A nanobody against an anti-sigma factor antagonist

A serine at the start of a helix, just where the chain leaves a loop, was the landmark of this site on an anti-sigma factor antagonist from Planctomycetia. The binder was a nanobody of 122 residues. All structures here were computer models of the two proteins together, and every binding outcome was a prediction drawn from them, with nothing measured.

Target, possibly one domain of the full protein: MTNTKRIDVSESASVTVVRFKDSKIIDPESIQELGAELFDLIEQDDRKKLVLNFSDIEFLSSAALGKLITFDKKAKRAGSRLILTNISPEIFQVFAITNLDKLFEIKDTEADGLAVL

Starting nanobody: QVQLVETGGGLVQAGGSLRLSCAASGNISDLLATGWYRQAPGKQRELVAAIYIDGPTLYADSVQGRFTISRDNAKNAVYLQMNSLTPEDTAVYFCNAWDVLVSGGSYFYDYWGQGTQVTVSS

Structure prediction before any mutation:
Amino acid sequence: MTNTKRIDVSESASVTVVRFKDSKIIDPESIQELGAELFDLIEQDDRKKLVLNFSDIEFLSSAALGKLITFDKKAKRAGSRLILTNISPEIFQVFAITNLDKLFEIKDTEADGLAVL
Amino acid sequence: QVQLVETGGGLVQAGGSLRLSCAASGNISDLLATGWYRQAPGKQRELVAAIYIDGPTLYADSVQGRFTISRDNAKNAVYLQMNSLTPEDTAVYFCNAWDVLVSGGSYFYDYWGQGTQVTVSS
Repeated sequence: MTNTKRIDVSESASVTVVRFKDSKIIDPESIQELGAELFDLIEQDDRKKLVLNFSDIEFLSSAALGKLITFDKKAKRAGSRLILTNISPEIFQVFAITNLDKLFEIKDTEADGLAVL
Repeated sequence: QVQLVETGGGLVQAGGSLRLSCAASGNISDLLATGWYRQAPGKQRELVAAIYIDGPTLYADSVQGRFTISRDNAKNAVYLQMNSLTPEDTAVYFCNAWDVLVSGGSYFYDYWGQGTQVTVSS
């Protein structure tokens, strides 16, 4: 198992639970590493049920959001199910205005996400 | 700062096709998304299509399979190819863009064109 720089990965009842190590994902190197680590969960590890928990996130740039959008597309193509949880009201407003709330499956809490997987 | 100008609207018969173009005055390749909204008389403005940074697209259910959004970064332009048009597609179509900048805080920028009329006759 490779030690990841940007995400923490755990399991709960056969669901992969992902937390972010950084509260702000801004610089290009961190964004590239985040994308690679997320994509490996699908492309290398073939994880089928995933919760991405946003409790630790305060900021996401357009480039970081782009990686999340690509991650969701890869998951859908692979037959995996990805649920985003614990998104702060401030960040959710960006999702709603930009229609990302229509793209992603979102639940209020990690427990809510686990309950439907 | 980004300025958006739409062209390509007009009158078309049902079943026909039309291509909308949106020219941007600034670099659009780094924006979170560019896209198209439409507004028919007496209705709320609704999303038609968006193309996100790195290429993923999103379509309204009502246009899925008939409309295609594309982006040409070299020309700084976004296009909407509209096929199999019906009278329900009649609306003013607006090009838009969003960006989320981080320079000491979260910033959201929302850019809109003035719109172009599309009219589909039966």

Numbering runs sequentially along each chain, without an antibody scheme. The landmark serine, target S62, began with hydrogen bonds to binder D99 and V100 in CDR3. Nearby lay a largely nonpolar helical surface, including target L65, I69, I97, T98 and L100, with K73 and N99 at its margins. Each variant was compared with the baseline, the best design up to that point, and only an improvement replaced it.

1. Once G104R was introduced in CDR3, the predicted interaction with the target persisted essentially unaltered. Neither the glycine nor the long, charged arginine made a steady contact, so the position probably lay outside the interface. Binder P56 stopped packing against target K73, at no evident cost. The baseline kept G104.

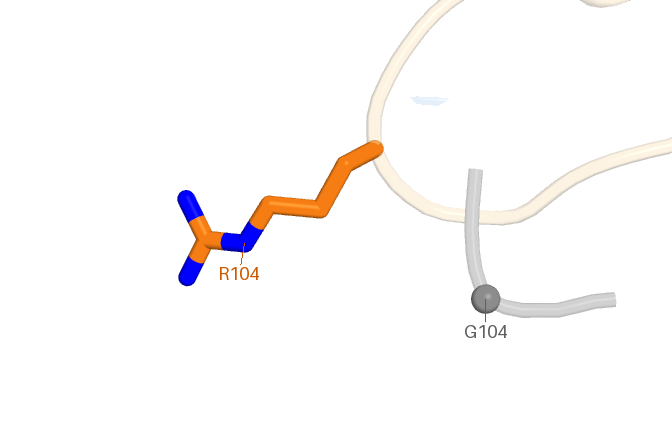
G104R, with the old binder laid onto the new pose: close-ups show the old side chain in gray, the new in orange and target residues in blue, though none is near enough to appear here. Dashes in these pictures mark polar contacts in a single prediction; some don't hold up in repeat predictions, and the text doesn't count them.

2. For S106N, also in CDR3, the predicted binding outlook was neutral. The serine only grazed target F59, and the asparagine found no steady partner. Exchanging small polar residues apparently mattered little where so little contact existed, and the serine stayed.

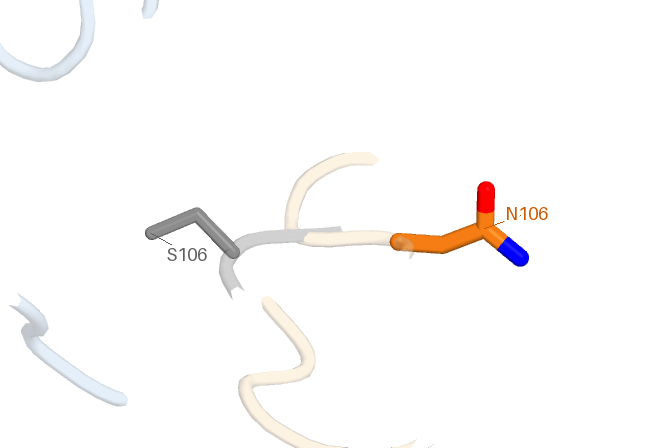
S106N, with the old binder superimposed on the new pose and no target residue close enough to draw.

3. In the G105N variant, modelled recognition of the target was intact. This CDR3 glycine had brushed target F59, whereas the asparagine made no lasting contact. This stretch of the loop seemed to contribute little in the starting design, which remained the baseline.

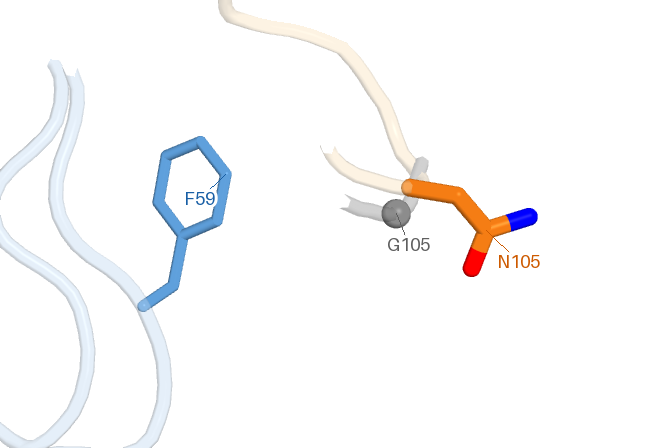
G105N beside target F59.

4. With L58T introduced in CDR2, the predicted interaction weakened. The leucine had lightly touched target N99 and L103, but the shorter, more polar threonine engaged neither, and binder P56 lost its packing on target K73. That second loss had been harmless with G104R, so the leucine's nonpolar reach was the likelier explanation, although such faint contacts make this uncertain. L58 was retained.

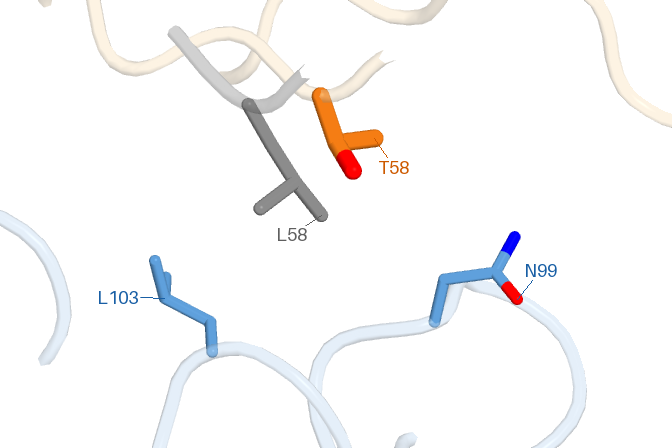
L58T with target N99 and L103.

5. The computed binding outlook for W98F, in CDR3, was positive. Tryptophan had rested against target T98, while phenylalanine lay against both I97 and T98. The smaller ring may have settled more easily onto the isoleucine and the threonine's methyl group. W98F entered the baseline.

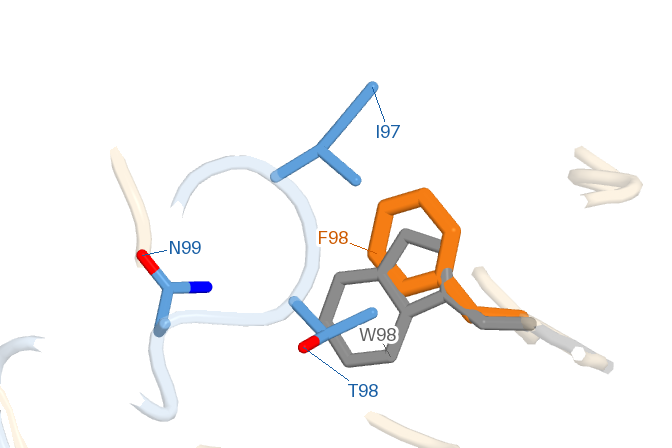
W98F with target I97, T98 and N99.

6. In the F108V variant, predicted recognition was better. In the new baseline, this CDR3 phenylalanine packed only on target I97, but valine reached V94, I97 and T98. Elsewhere, binder V100 gained packing on target S61 and a backbone-to-backbone hydrogen bond with S62, and binder L58 met target K102, while binder D54 left target G66. A smaller side chain thus touched more of the target, perhaps because removing bulk let the surfaces seat more closely. F108V was carried forward.

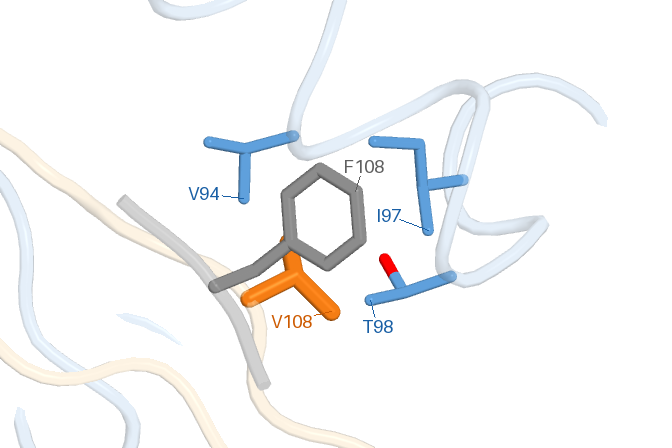
F108V with target V94, I97 and T98.

7. After L32I was introduced in CDR1, the modelled interaction stayed about as strong. Leucine had packed on target L65 and T98; isoleucine kept L65 and traded T98 for S62 and I69. The two side chains share their size and nonpolar character, which probably mattered more than where they branch. The baseline kept leucine.

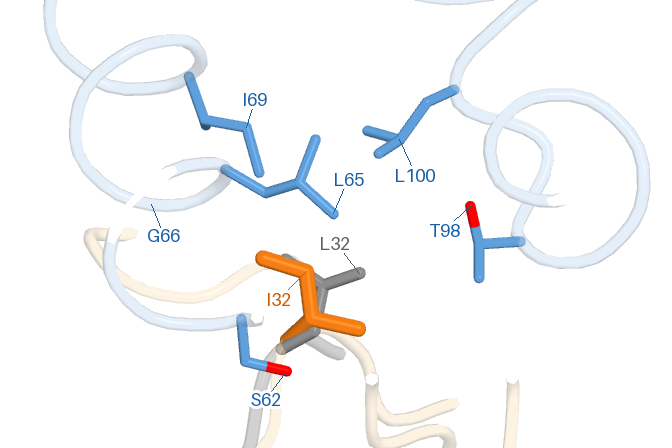
L32I among target S62, L65, G66, I69, T98 and L100.

8. For S106E, the predicted binding outlook was negative. By now the CDR3 serine formed a hydrogen bond to the backbone of target L60. Glutamate made no steady contact, and the backbone bond between binder V100 and target S62 also disappeared. Its negative charge may have been unwelcome near acidic target residues such as E58, disturbing the loop. The edit was dropped.

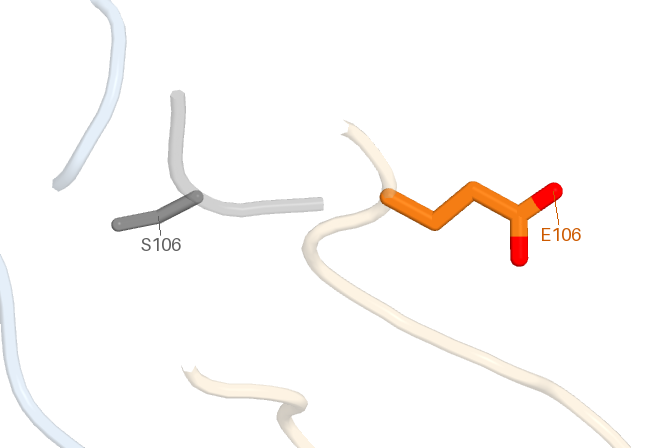
S106E, with the old binder overlaid on the new pose and no target residue within drawing range.

9. In the F98Y variant, computed recognition was essentially unchanged. Tyrosine preserved this CDR3 ring's packing on target I97 and T98 and added a hydrogen bond to the I97 backbone. A new hydrogen bond need not bring a net gain, because both partners must give up water to form it. Phenylalanine remained.

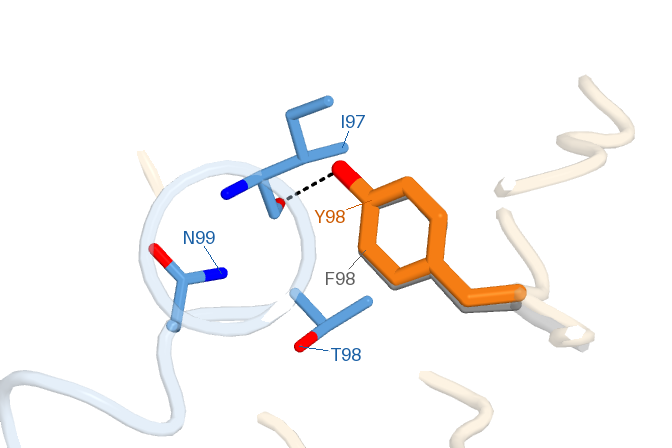
F98Y with target I97, T98 and N99.

10. Once L32W was introduced, the predicted interaction weakened sharply. The CDR1 tryptophan kept leucine's contacts with target L65 and T98, added packing on S62 and L100, and hydrogen-bonded to the S62 backbone. However, binder D99 lost its hydrogen bond to target S62, and binder V100 lost both its backbone pairing with that serine and its packing on target S61. The large ring seemed to make its own contacts by crowding out CDR3, and it was not kept.

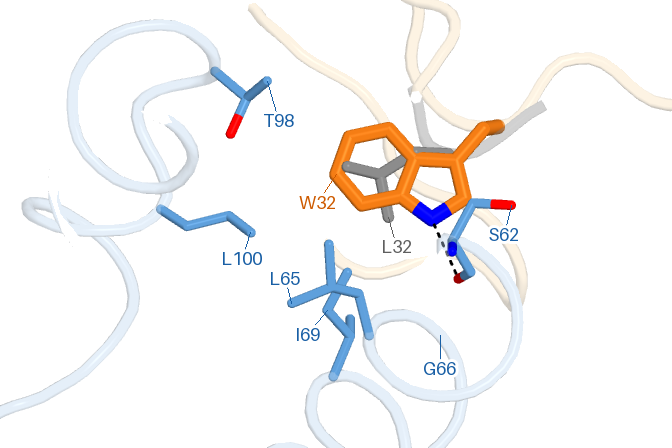
L32W among target S62, L65, G66, I69, T98 and L100.

11. The modelled binding outlook for V100Q was negative. This CDR3 valine had packed on target S61, L65 and V94 while its backbone hydrogen-bonded to S62. Glutamine merely packed on S62. Binder D99 and S106 also lost their hydrogen bonds to target S62 and L60, and binder V102 left target S61. A compact nonpolar side chain here probably positioned the whole loop, a job the flexible, polar glutamine did less well. V100 stayed.

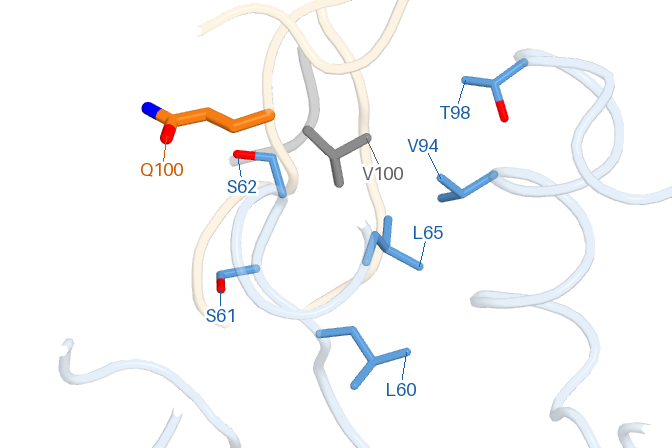
V100Q with target L60, S61, S62, L65, V94 and T98.

12. In the I53L variant, predicted recognition was intact. The CDR2 isoleucine only skimmed target S62, G66 and I69, while leucine packed on G66. Glycine leaves a helix surface open to an approaching side chain, but this closer contact brought no clear benefit, and the baseline was unchanged.

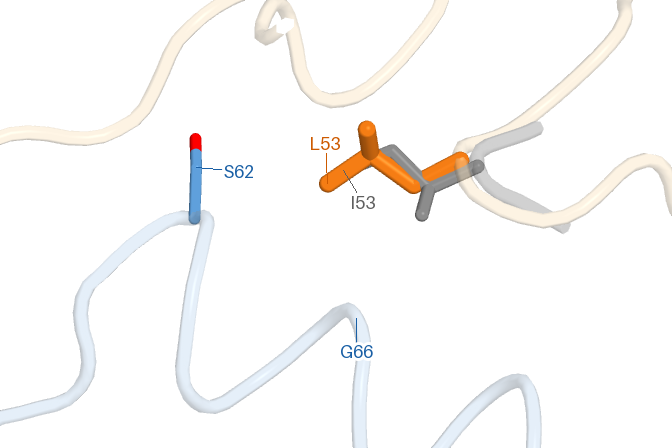
I53L with target S62 and G66.

13. With Y52T introduced in CDR2, the predicted interaction became far weaker. Tyrosine had laid its ring against target I69 and L100 and hydrogen-bonded to the T98 backbone. The threonine variant could not be placed on the target with confidence, so its contacts were unknown. Threonine has a hydroxyl but lacks the ring's surface and reach, suggesting that tyrosine served as an anchor. Y52 was retained.

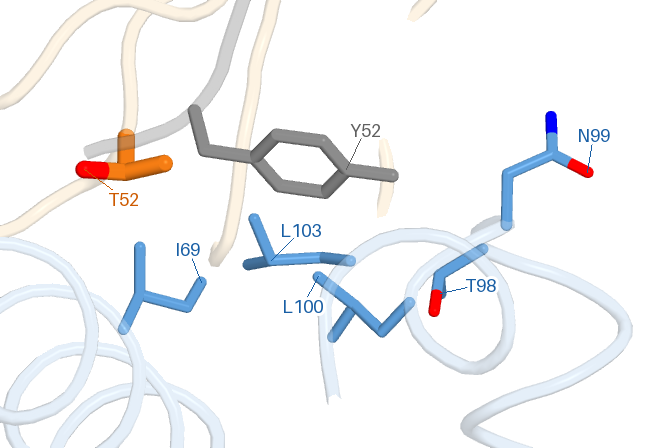
Y52T with target I69, T98, N99, L100 and L103.

14. For L32S, the computed binding outlook was strongly negative. The CDR1 serine hydrogen-bonded to target S62 but gave up leucine's packing on L65 and T98. Binder V100 also lost target L65, and binder S106 lost its bond to the target L60 backbone. Taken with isoleucine and tryptophan, this suggested a space suited to a medium-sized nonpolar group, which serine left underfilled. Leucine stayed.

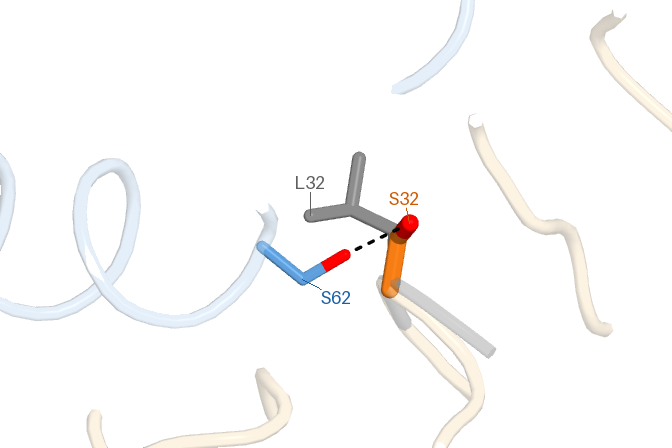
L32S near target S62, with the old binder laid onto the new pose.

15. In the P56T variant, predicted recognition was better. The CDR2 proline had packed on target I69 and K73. Threonine kept I69, added L103 and hydrogen-bonded to K73, while binder D54 gained packing on target I69 and a hydrogen bond to the T70 backbone. Threonine's methyl and hydroxyl groups plausibly suited this boundary between nonpolar and charged surface, and removing proline may also have let the loop adjust. P56T joined the baseline.

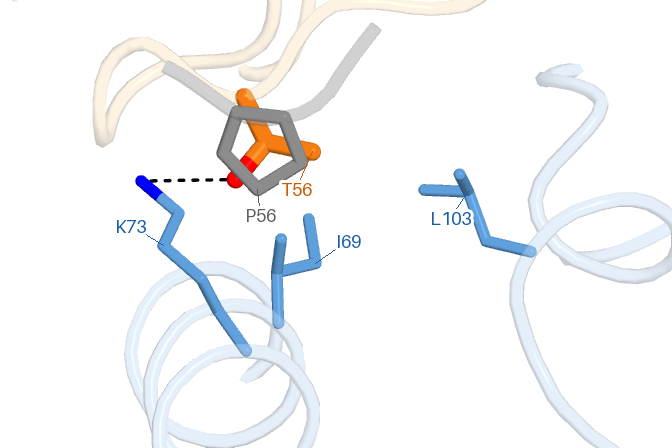
P56T with target I69, K73 and L103.

16. Once S106N was introduced into this updated baseline, the predicted interaction again held steady. The serine's hydrogen bond to the target L60 backbone gave way to one with the E58 backbone, plus packing on target E90. Unlike glutamate, the uncharged asparagine apparently offered an even exchange. The serine was kept.

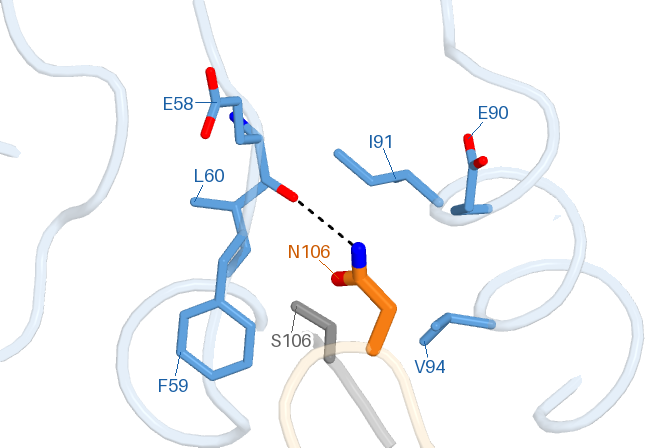
S106N with target E58, F59, L60, E90, I91 and V94.

The best design overall was P56T+W98F+F108V. Its predicted binding was far better than that of the starting nanobody, and its interface was modelled with confidence.

Final nanobody: QVQLVETGGGLVQAGGSLRLSCAASGNISDLLATGWYRQAPGKQRELVAAIYIDGTTLYADSVQGRFTISRDNAKNAVYLQMNSLTPEDTAVYFCNAFDVLVSGGSYVYDYWGQGTQVTVSS

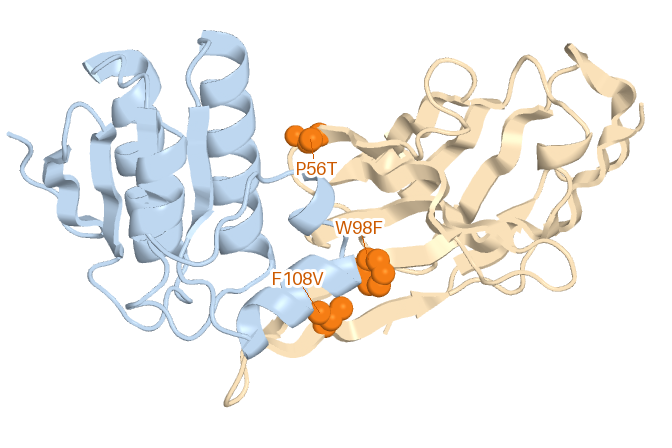
The final complex, with the target in pale blue, the binder in pale orange and the side chains that differ from the start as orange spheres.

Against this target, the predictions favored nonpolar side chains of well-matched size around an undisturbed S62. On the binder, that meant leucine or isoleucine at 32 against target L65, tyrosine at 52 over target I69 and L100, and valine at 100, whose backbone joined binder D99 in bonding to target S62. The target's V94, I97 and T98 patch was best served by phenylalanine or tyrosine at binder 98 and valine at 108.

At the margins, the models favored leucine at binder 58, an uncharged polar residue at 106, and threonine at 56 facing target K73, which also formed a salt bridge with binder D54 in the final design. Framework Y37 and L47 met target N99 but were never varied, and binder 53, 104 and 105 tolerated the edits tried. The predictions argued against a bulky or small polar residue at binder 32, glutamine at 100, glutamate at 106, and threonine at 52 or 58.